Side-chain changes in a minibinder against a Sphingobacterium response regulator domain

A tyrosine on a target helix, flanked by isoleucine and valines, marked the site on this Sphingobacterium response regulatory domain-containing protein. Every structure and binding effect here was computed, and nothing was measured.

Target: MVKTLKMVICVVDDDPIFHYVCKVNFSLLSKNLELITFFDGRQAYDYFIARSEQGKSLPDVLLVDINMPIMNGWELVDHLSNKQLLQATKLYIVSSSVSPEDSFRSLSKKEVTSYVTKPLLKENFEAICQSDKDQI

Starting binder, 75 residues: MIRLFDEEEEREIAKELIRRAERLFGKNGDEFFREIRKLADSEDNLPKIILILYQIIQNYEQGRDFDFEIYFLDQ

Predicted structure:
């Protein structure tokens, strides 16, 4: 029964309102969450690289919007995966529309925990928080 | 209730969401905005109002037919 671990959730999305929506919903579920937000994939990539080079822990959860202007979500995922920086991170792909191509791509990548379409519902946020707690 | 941003930032978010809704609904949105104003008057929780607006707009922009309008009004 662990209540002291702080889960770090990283959200990468070019819409600041989505960042706000995530902060509110996650805060309603737990006070032991830290949310880190980036507006594009390059900023998120640089963050992961810098933390890895400093020997610091990486986020427990990464939510990535697919459609971003500066290093889209798939480019970010591929770059992080090539550096082996997603091994301890649960990756959720977020999209504003249902795309068979993106859905199939999500299923074919071992790094992807789930593909979720916007708007994220309460049960989506709950699942994200609970999936990390179910680890031994 | 969550105070993750100051109130001025939340008001700017709400203003932006209203602008998005105005573009989506145009003149036919007057009844929708009247109902949103009633909600804001009866619900003294700006974050909740923002969440409801965001979900409505997201589903409408995506052409999805969700029955989502009550998920955040009465929990």
């Amino acid at each position: 029964m662990v209540k002291t671990l702080k889960m770090v959730i990283c959200v990468v999305d070019d819409d600041p309102i989505f960042h706000y929506v995530c902060k509110v919903n996650f805060s309603l579920l737990s006070k032991n969450l830290e949310l880190i937000t980036f507006f594009d994939g390059r900023q998120a990539y640089d963050y992961f690289i810098a933390r890895s080079e400093q020997g610091k822990s990486l986020p427990d959860v990464l939510l990535v919007d697919i459609n971003m202007p500066i290093m889209n979500g798939w480019e970010l995922v591929d770059h992080l995966s090539n550096k082996q920086l997603l091994q301890a991170t649960k990756l959720y792909i977020v999209s504003s529309s249902v795309s068979p191509e993106d859905s199939f791509r999500s299923l074919s990548k071992k790094e992807v925990t789930s593909y979720v379409t916007k708007p994220l519902l309460k049960e989506n946020f709950e699942a994200i928080c609970q999936s990390d707690k179910d680890q031994i | 209730m969550i105070r993750l941003f100051d109130e001025e930032e939340e008001r700017e978010i709400a203003k932006e969401l209203i602008r998005r809704a105005e573009r989506l609904f145009g003149k036919n949105g007057d009844e929708f905005f009247r109902e949103i104003r009633k909600l804001a008057d009866s619900e003294d929780n700006l974050p909740k109002i923002i969440l409801i607006l965001y979900q409505i707009i997201q589903n409408y922009e995506q052409g999805r037919d969700f029955d989502f309008e009550i998920y955040f009004l009465d929990q």

The binder's first and third helices covered that tyrosine, Y20, and its neighbors I17, F18, V21 and V24. The third also reached the target loops carrying S96 and P119. Each variant was built on the best design so far, called the reference, and changed residues are always the binder's.

1. I2V changed a loop residue with no steady target contact, and I13A shortened a first-helix residue lying against target I17 and Y20. The variant ranked lower and could not be placed confidently. Alanine probably left that greasy patch underfilled, though the changes were not separated.

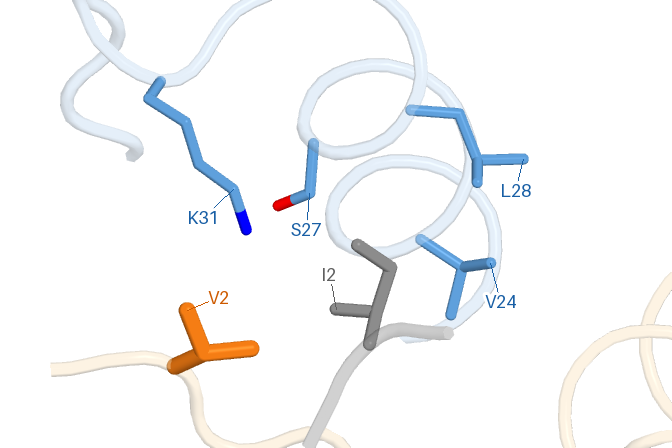
I2V laid onto the earlier pose near target V24, S27, L28 and K31, with the old side chain gray, the new one orange and target residues blue. In every panel, a dashed line is a polar contact in that particular model; the text goes by what most predictions agree on, which may be fewer bonds.

2. E10Q and R64E replaced hydrogen-bond partners of target Y20 and T117, respectively, while Q55M changed a residue grazing target P119, L120 and L121. Computed binding went down, with no reliable pose. Disturbing polar anchors at both ends of the site may have been responsible.

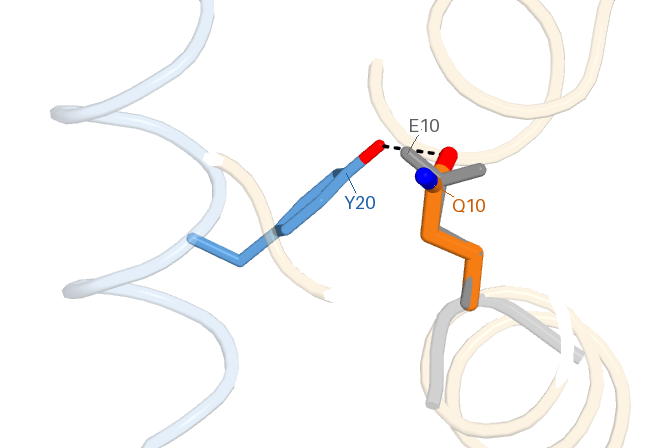
E10Q beside target Y20.

3. Q58E altered a third-helix residue resting on target P119, and E61K reversed a charge with no steady target contact. The pair was predicted to strengthen binding and became the reference. E58 stayed on P119 but sat near the like-charged target D15, while K61 made no lasting contact, so the contacts did not explain the gain.

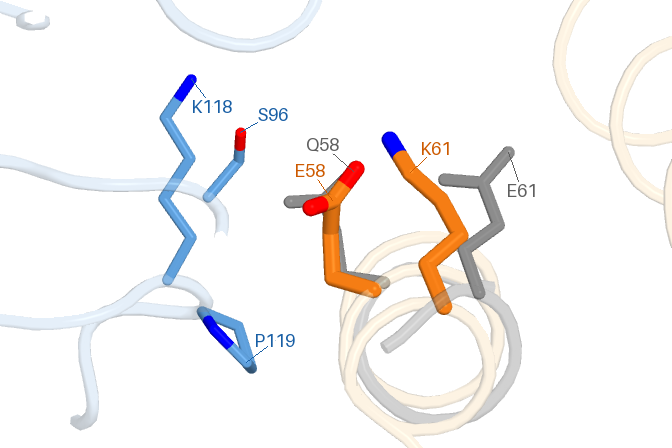
Q58E and E61K with target S96, K118 and P119.

4. F5Y, R20K and Q55K changed residues touching target Y20, D15 and I17, and P119, respectively. This variant scored far below the reference. Y5 and K55 kept their partners, but K20 lost both the D15 salt bridge and the I17 contact. Lysine probably could not match arginine's reach and broad charged tip.

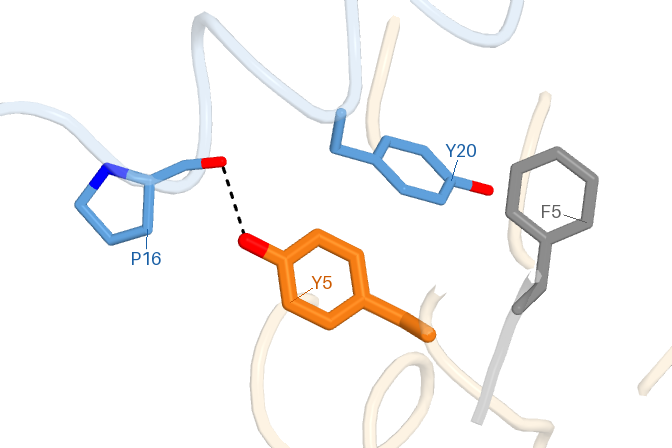
F5Y near target P16 and Y20, with the old binder laid onto the new pose.

5. Q62D replaced a hydrogen-bond partner of the target backbone at S96 and S97, and R64K replaced one of target T117 and the K118 backbone. The result ranked lower. D62 only brushed its loop and K64 had no steady partner, suggesting that the shorter side chains fell short of these bonds.

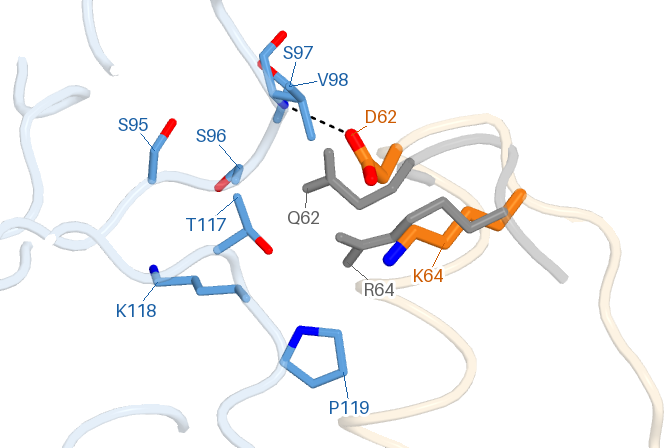
Q62D and R64K with target S95 to V98 and T117 to P119.

6. E16I and N59Y changed residues lying on target I17 and P119, and I52M changed one without steady contact. Computed binding fell sharply. I16 and Y59 kept the same partners, but binder R20 left target I17, and binder Q62 traded its backbone bond at target S96 for one at K118. Bulk at 59 may have shifted the helix, though the cause was unclear.

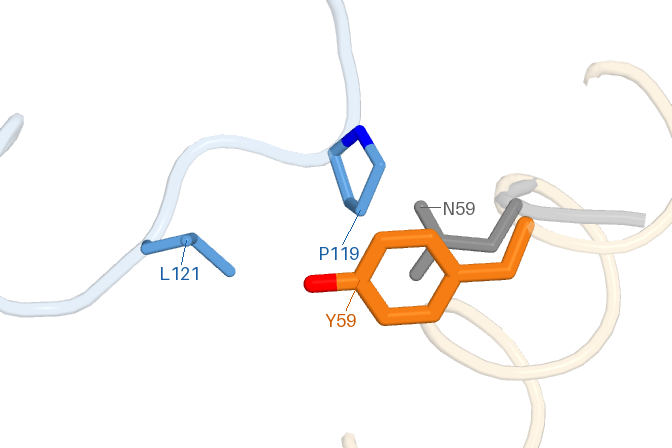
N59Y beside target P119 and L121.

7. F5W enlarged a ring resting on target Y20, and I13R put a charge into the position covering target I17 and Y20. The pair ranked far lower, without a trustworthy pose. Burying arginine against nonpolar surface was a likely cost, and tryptophan may have added crowding.

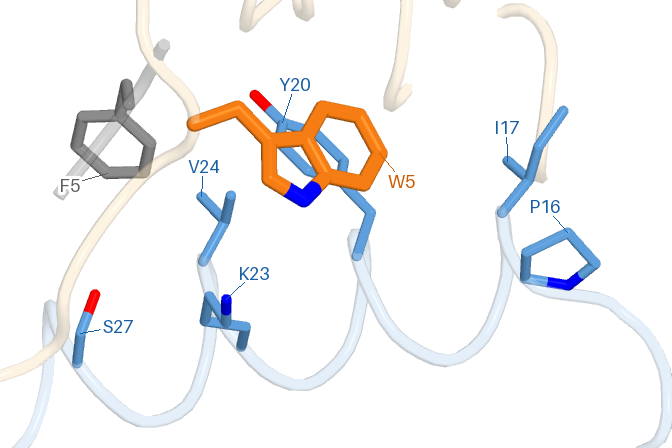
F5W laid onto the earlier pose near target P16, I17, Y20, K23, V24 and S27.

8. Q55L changed a contact with target P119, Y60K a residue with no steady contact, and Q62R the partner of the target S96 and S97 backbone. Together they were predicted to weaken binding. L55 stayed on P119 and R62 bonded to the backbone of target S96 and K118, but binder N59 came off P119. That loss may have outweighed the new bond.

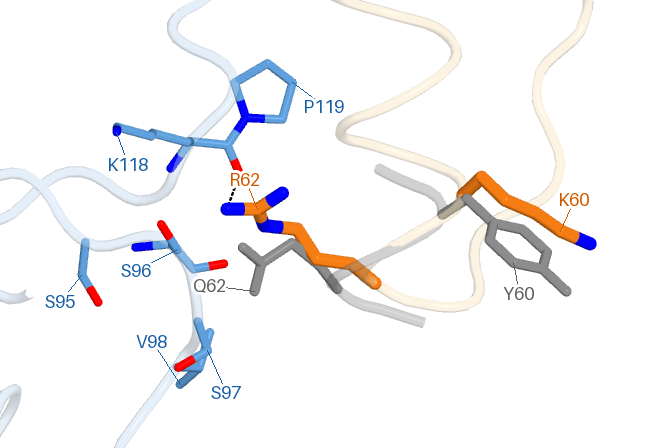
Q62R and Y60K with target S95 to V98, K118 and P119.

9. I50R replaced a third-helix residue packed against target Y20, and R64Q replaced the partner of target T117 and K118. The variant scored well below the reference, and its placement was uncertain. A charge in the hydrophobic center was plausibly costly, as was a shorter side chain at 64.

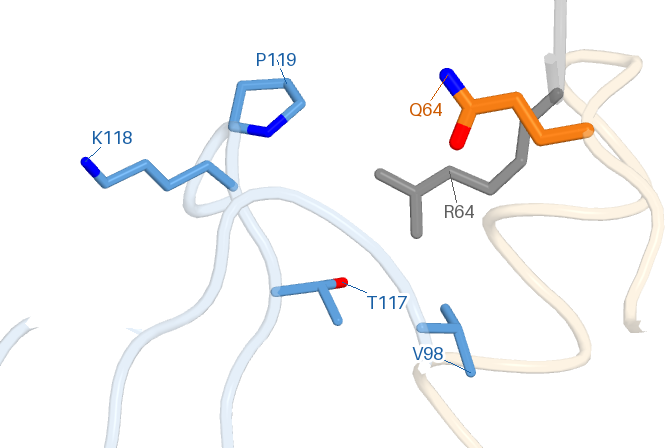
R64Q near target V98, T117, K118 and P119.

10. Y54D removed the ring covering target I17, F18 and V21, E58V changed a contact with target P119, and R64L removed the group bonding to target T117 and K118. Computed binding dropped steeply, and no dependable pose emerged. Small, charged aspartate seemed especially ill suited to that nonpolar patch, although any of the changes could have contributed.

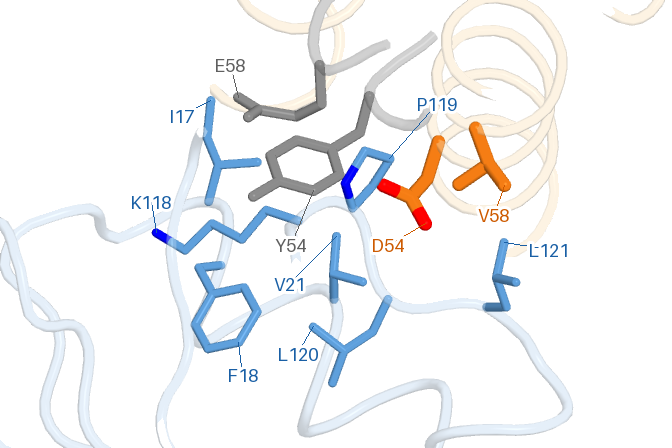
Y54D and E58V with target I17, F18, V21 and K118 to L121.

11. I13V and E16M changed first-helix residues touching target I17 (and Y20, for I13), while Y54A stripped the ring from target I17, F18 and V21. The design ranked much lower and had no convincing pose. Losing the large aromatic surface was the likeliest reason.

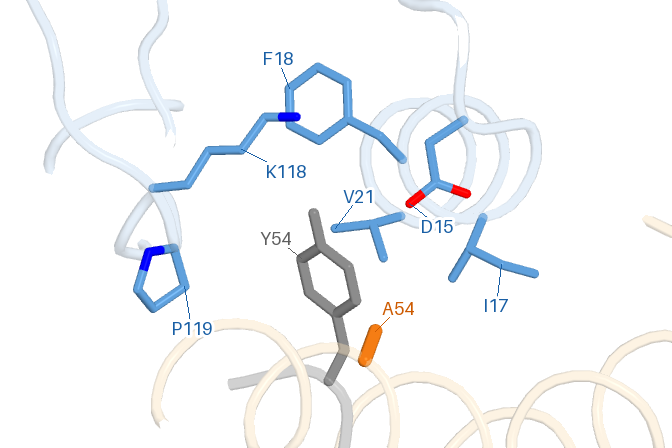
Y54A near target D15, I17, F18, V21, K118 and P119.

12. L17M changed a leucine touching target I17, and L51A shortened one lying on target V21 and V24. This was predicted to weaken binding greatly, and the pose was unresolved. Alanine probably left a gap over the valines.

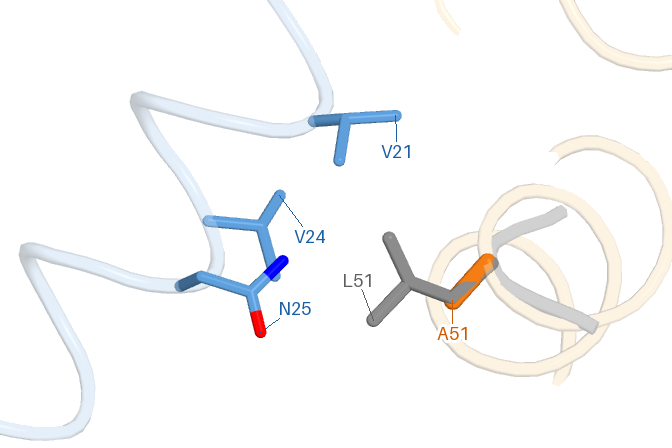
L51A near target V21, V24 and N25.

13. L17A trimmed that same contact with target I17, and P47E replaced a third-helix proline that skimmed target Y20. The variant scored above the reference and replaced it. A17 barely reached I17, while E47 lay against target Y20 and V24. Binder Y54 gained target P119 and a hydrogen bond to the L120 backbone, and binder E58 bonded to target S96, although binder E16 left I17. Either change may have let the third helix settle more closely.

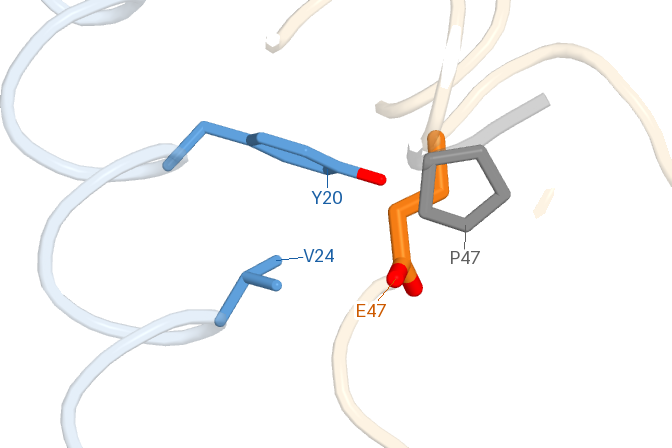
P47E beside target Y20 and V24.

14. L51F enlarged the residue on target V21, and N59A shortened one on target P119. Computed binding went down a long way. F51 still touched V21, but A59 lost its contact, binder E47 left target Y20, and binder Q62 lost its bond to the target S96 backbone. The ring may have wedged the helix away while alanine removed support.

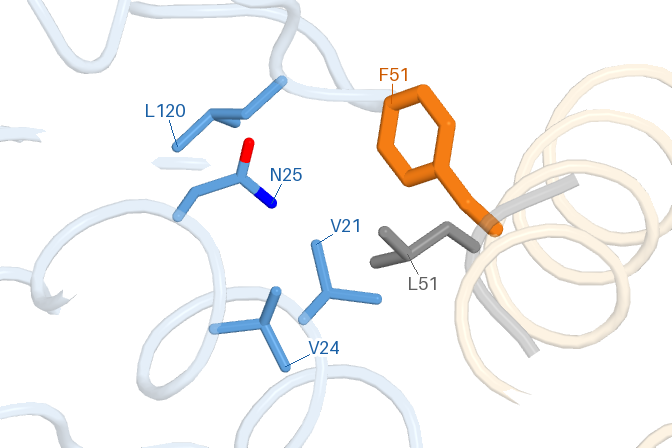
L51F near target V21, V24, N25 and L120.

15. R3K changed a residue with no steady contact, I13V trimmed the one on target I17 and Y20, and K61N changed one grazing target S96. The variant ranked about level, so the reference stayed. Contacts at these positions were unchanged, and valine apparently covered enough of the patch, pointing away from I13V as the cause in variant 11.

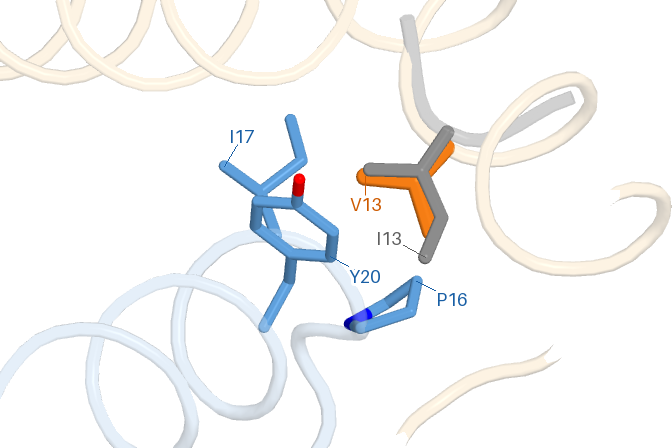
I13V with target P16, I17 and Y20.

16. M1N and Y60K changed residues without steady contacts, and Q62R replaced a residue bonded to the target backbone at S96, V98 and K118. Computed binding went up, making this the reference. N1 grazed target I36 and T37, K60 had no steady partner, and R62 rested on target T117 without those bonds. The contacts offered no clear explanation. Y60K and Q62R also appeared in variant 8, so their effect may have depended on the accompanying changes.

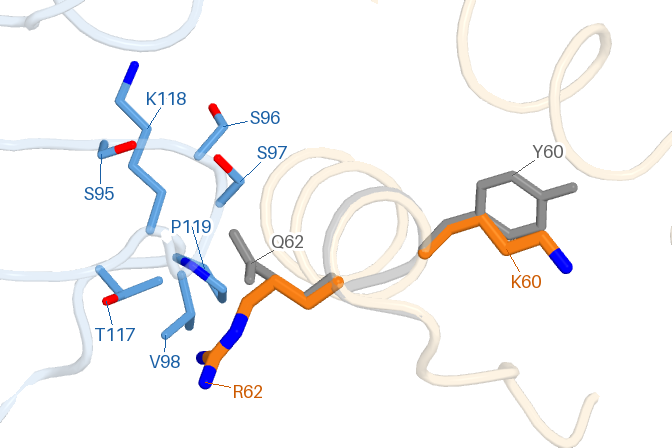
Q62R and Y60K with target S95 to V98 and T117 to P119.

Variant 16 was the best overall, carrying M1N, L17A, P47E, Q58E, Y60K, E61K and Q62R. It ranked far above the start, with a confidently predicted interface.

Final binder: NIRLFDEEEEREIAKEAIRRAERLFGKNGDEFFREIRKLADSEDNLEKIILILYQIIENKKRGRDFDFEIYFLDQ

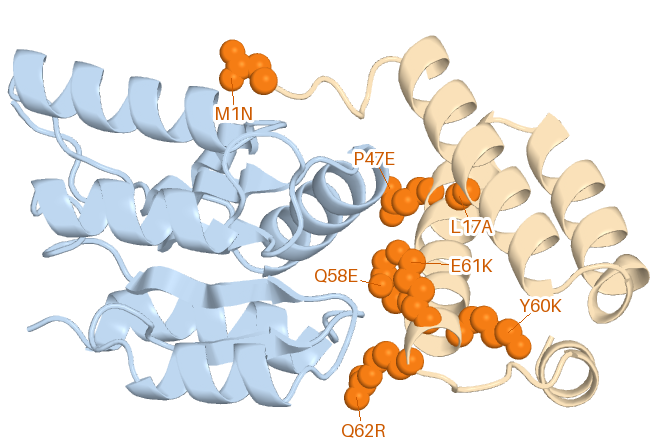
The final complex, with the target pale blue, the binder pale orange and side chains that differ from the start as orange spheres.

The predictions favored well-fitted hydrophobic cover over target I17, F18, Y20, V21 and V24: isoleucine or valine at binder position 13, isoleucine at 50, leucine at 51 and tyrosine at 54. Around that center they favored binder R20 pairing with target D15, E10 and E47 against target Y20, and Q55, E58 and N59 around target P119. Every variant replacing binder R64 ranked lower, although it had no steady contact in the final model.

Since changes always came in groups, these preferences were inferences. The predictions argued against charges at binder positions 13, 50 and 54, alanine at 13, 51 or 54, extra bulk at 5, 51 or 59, and lysine in place of R20.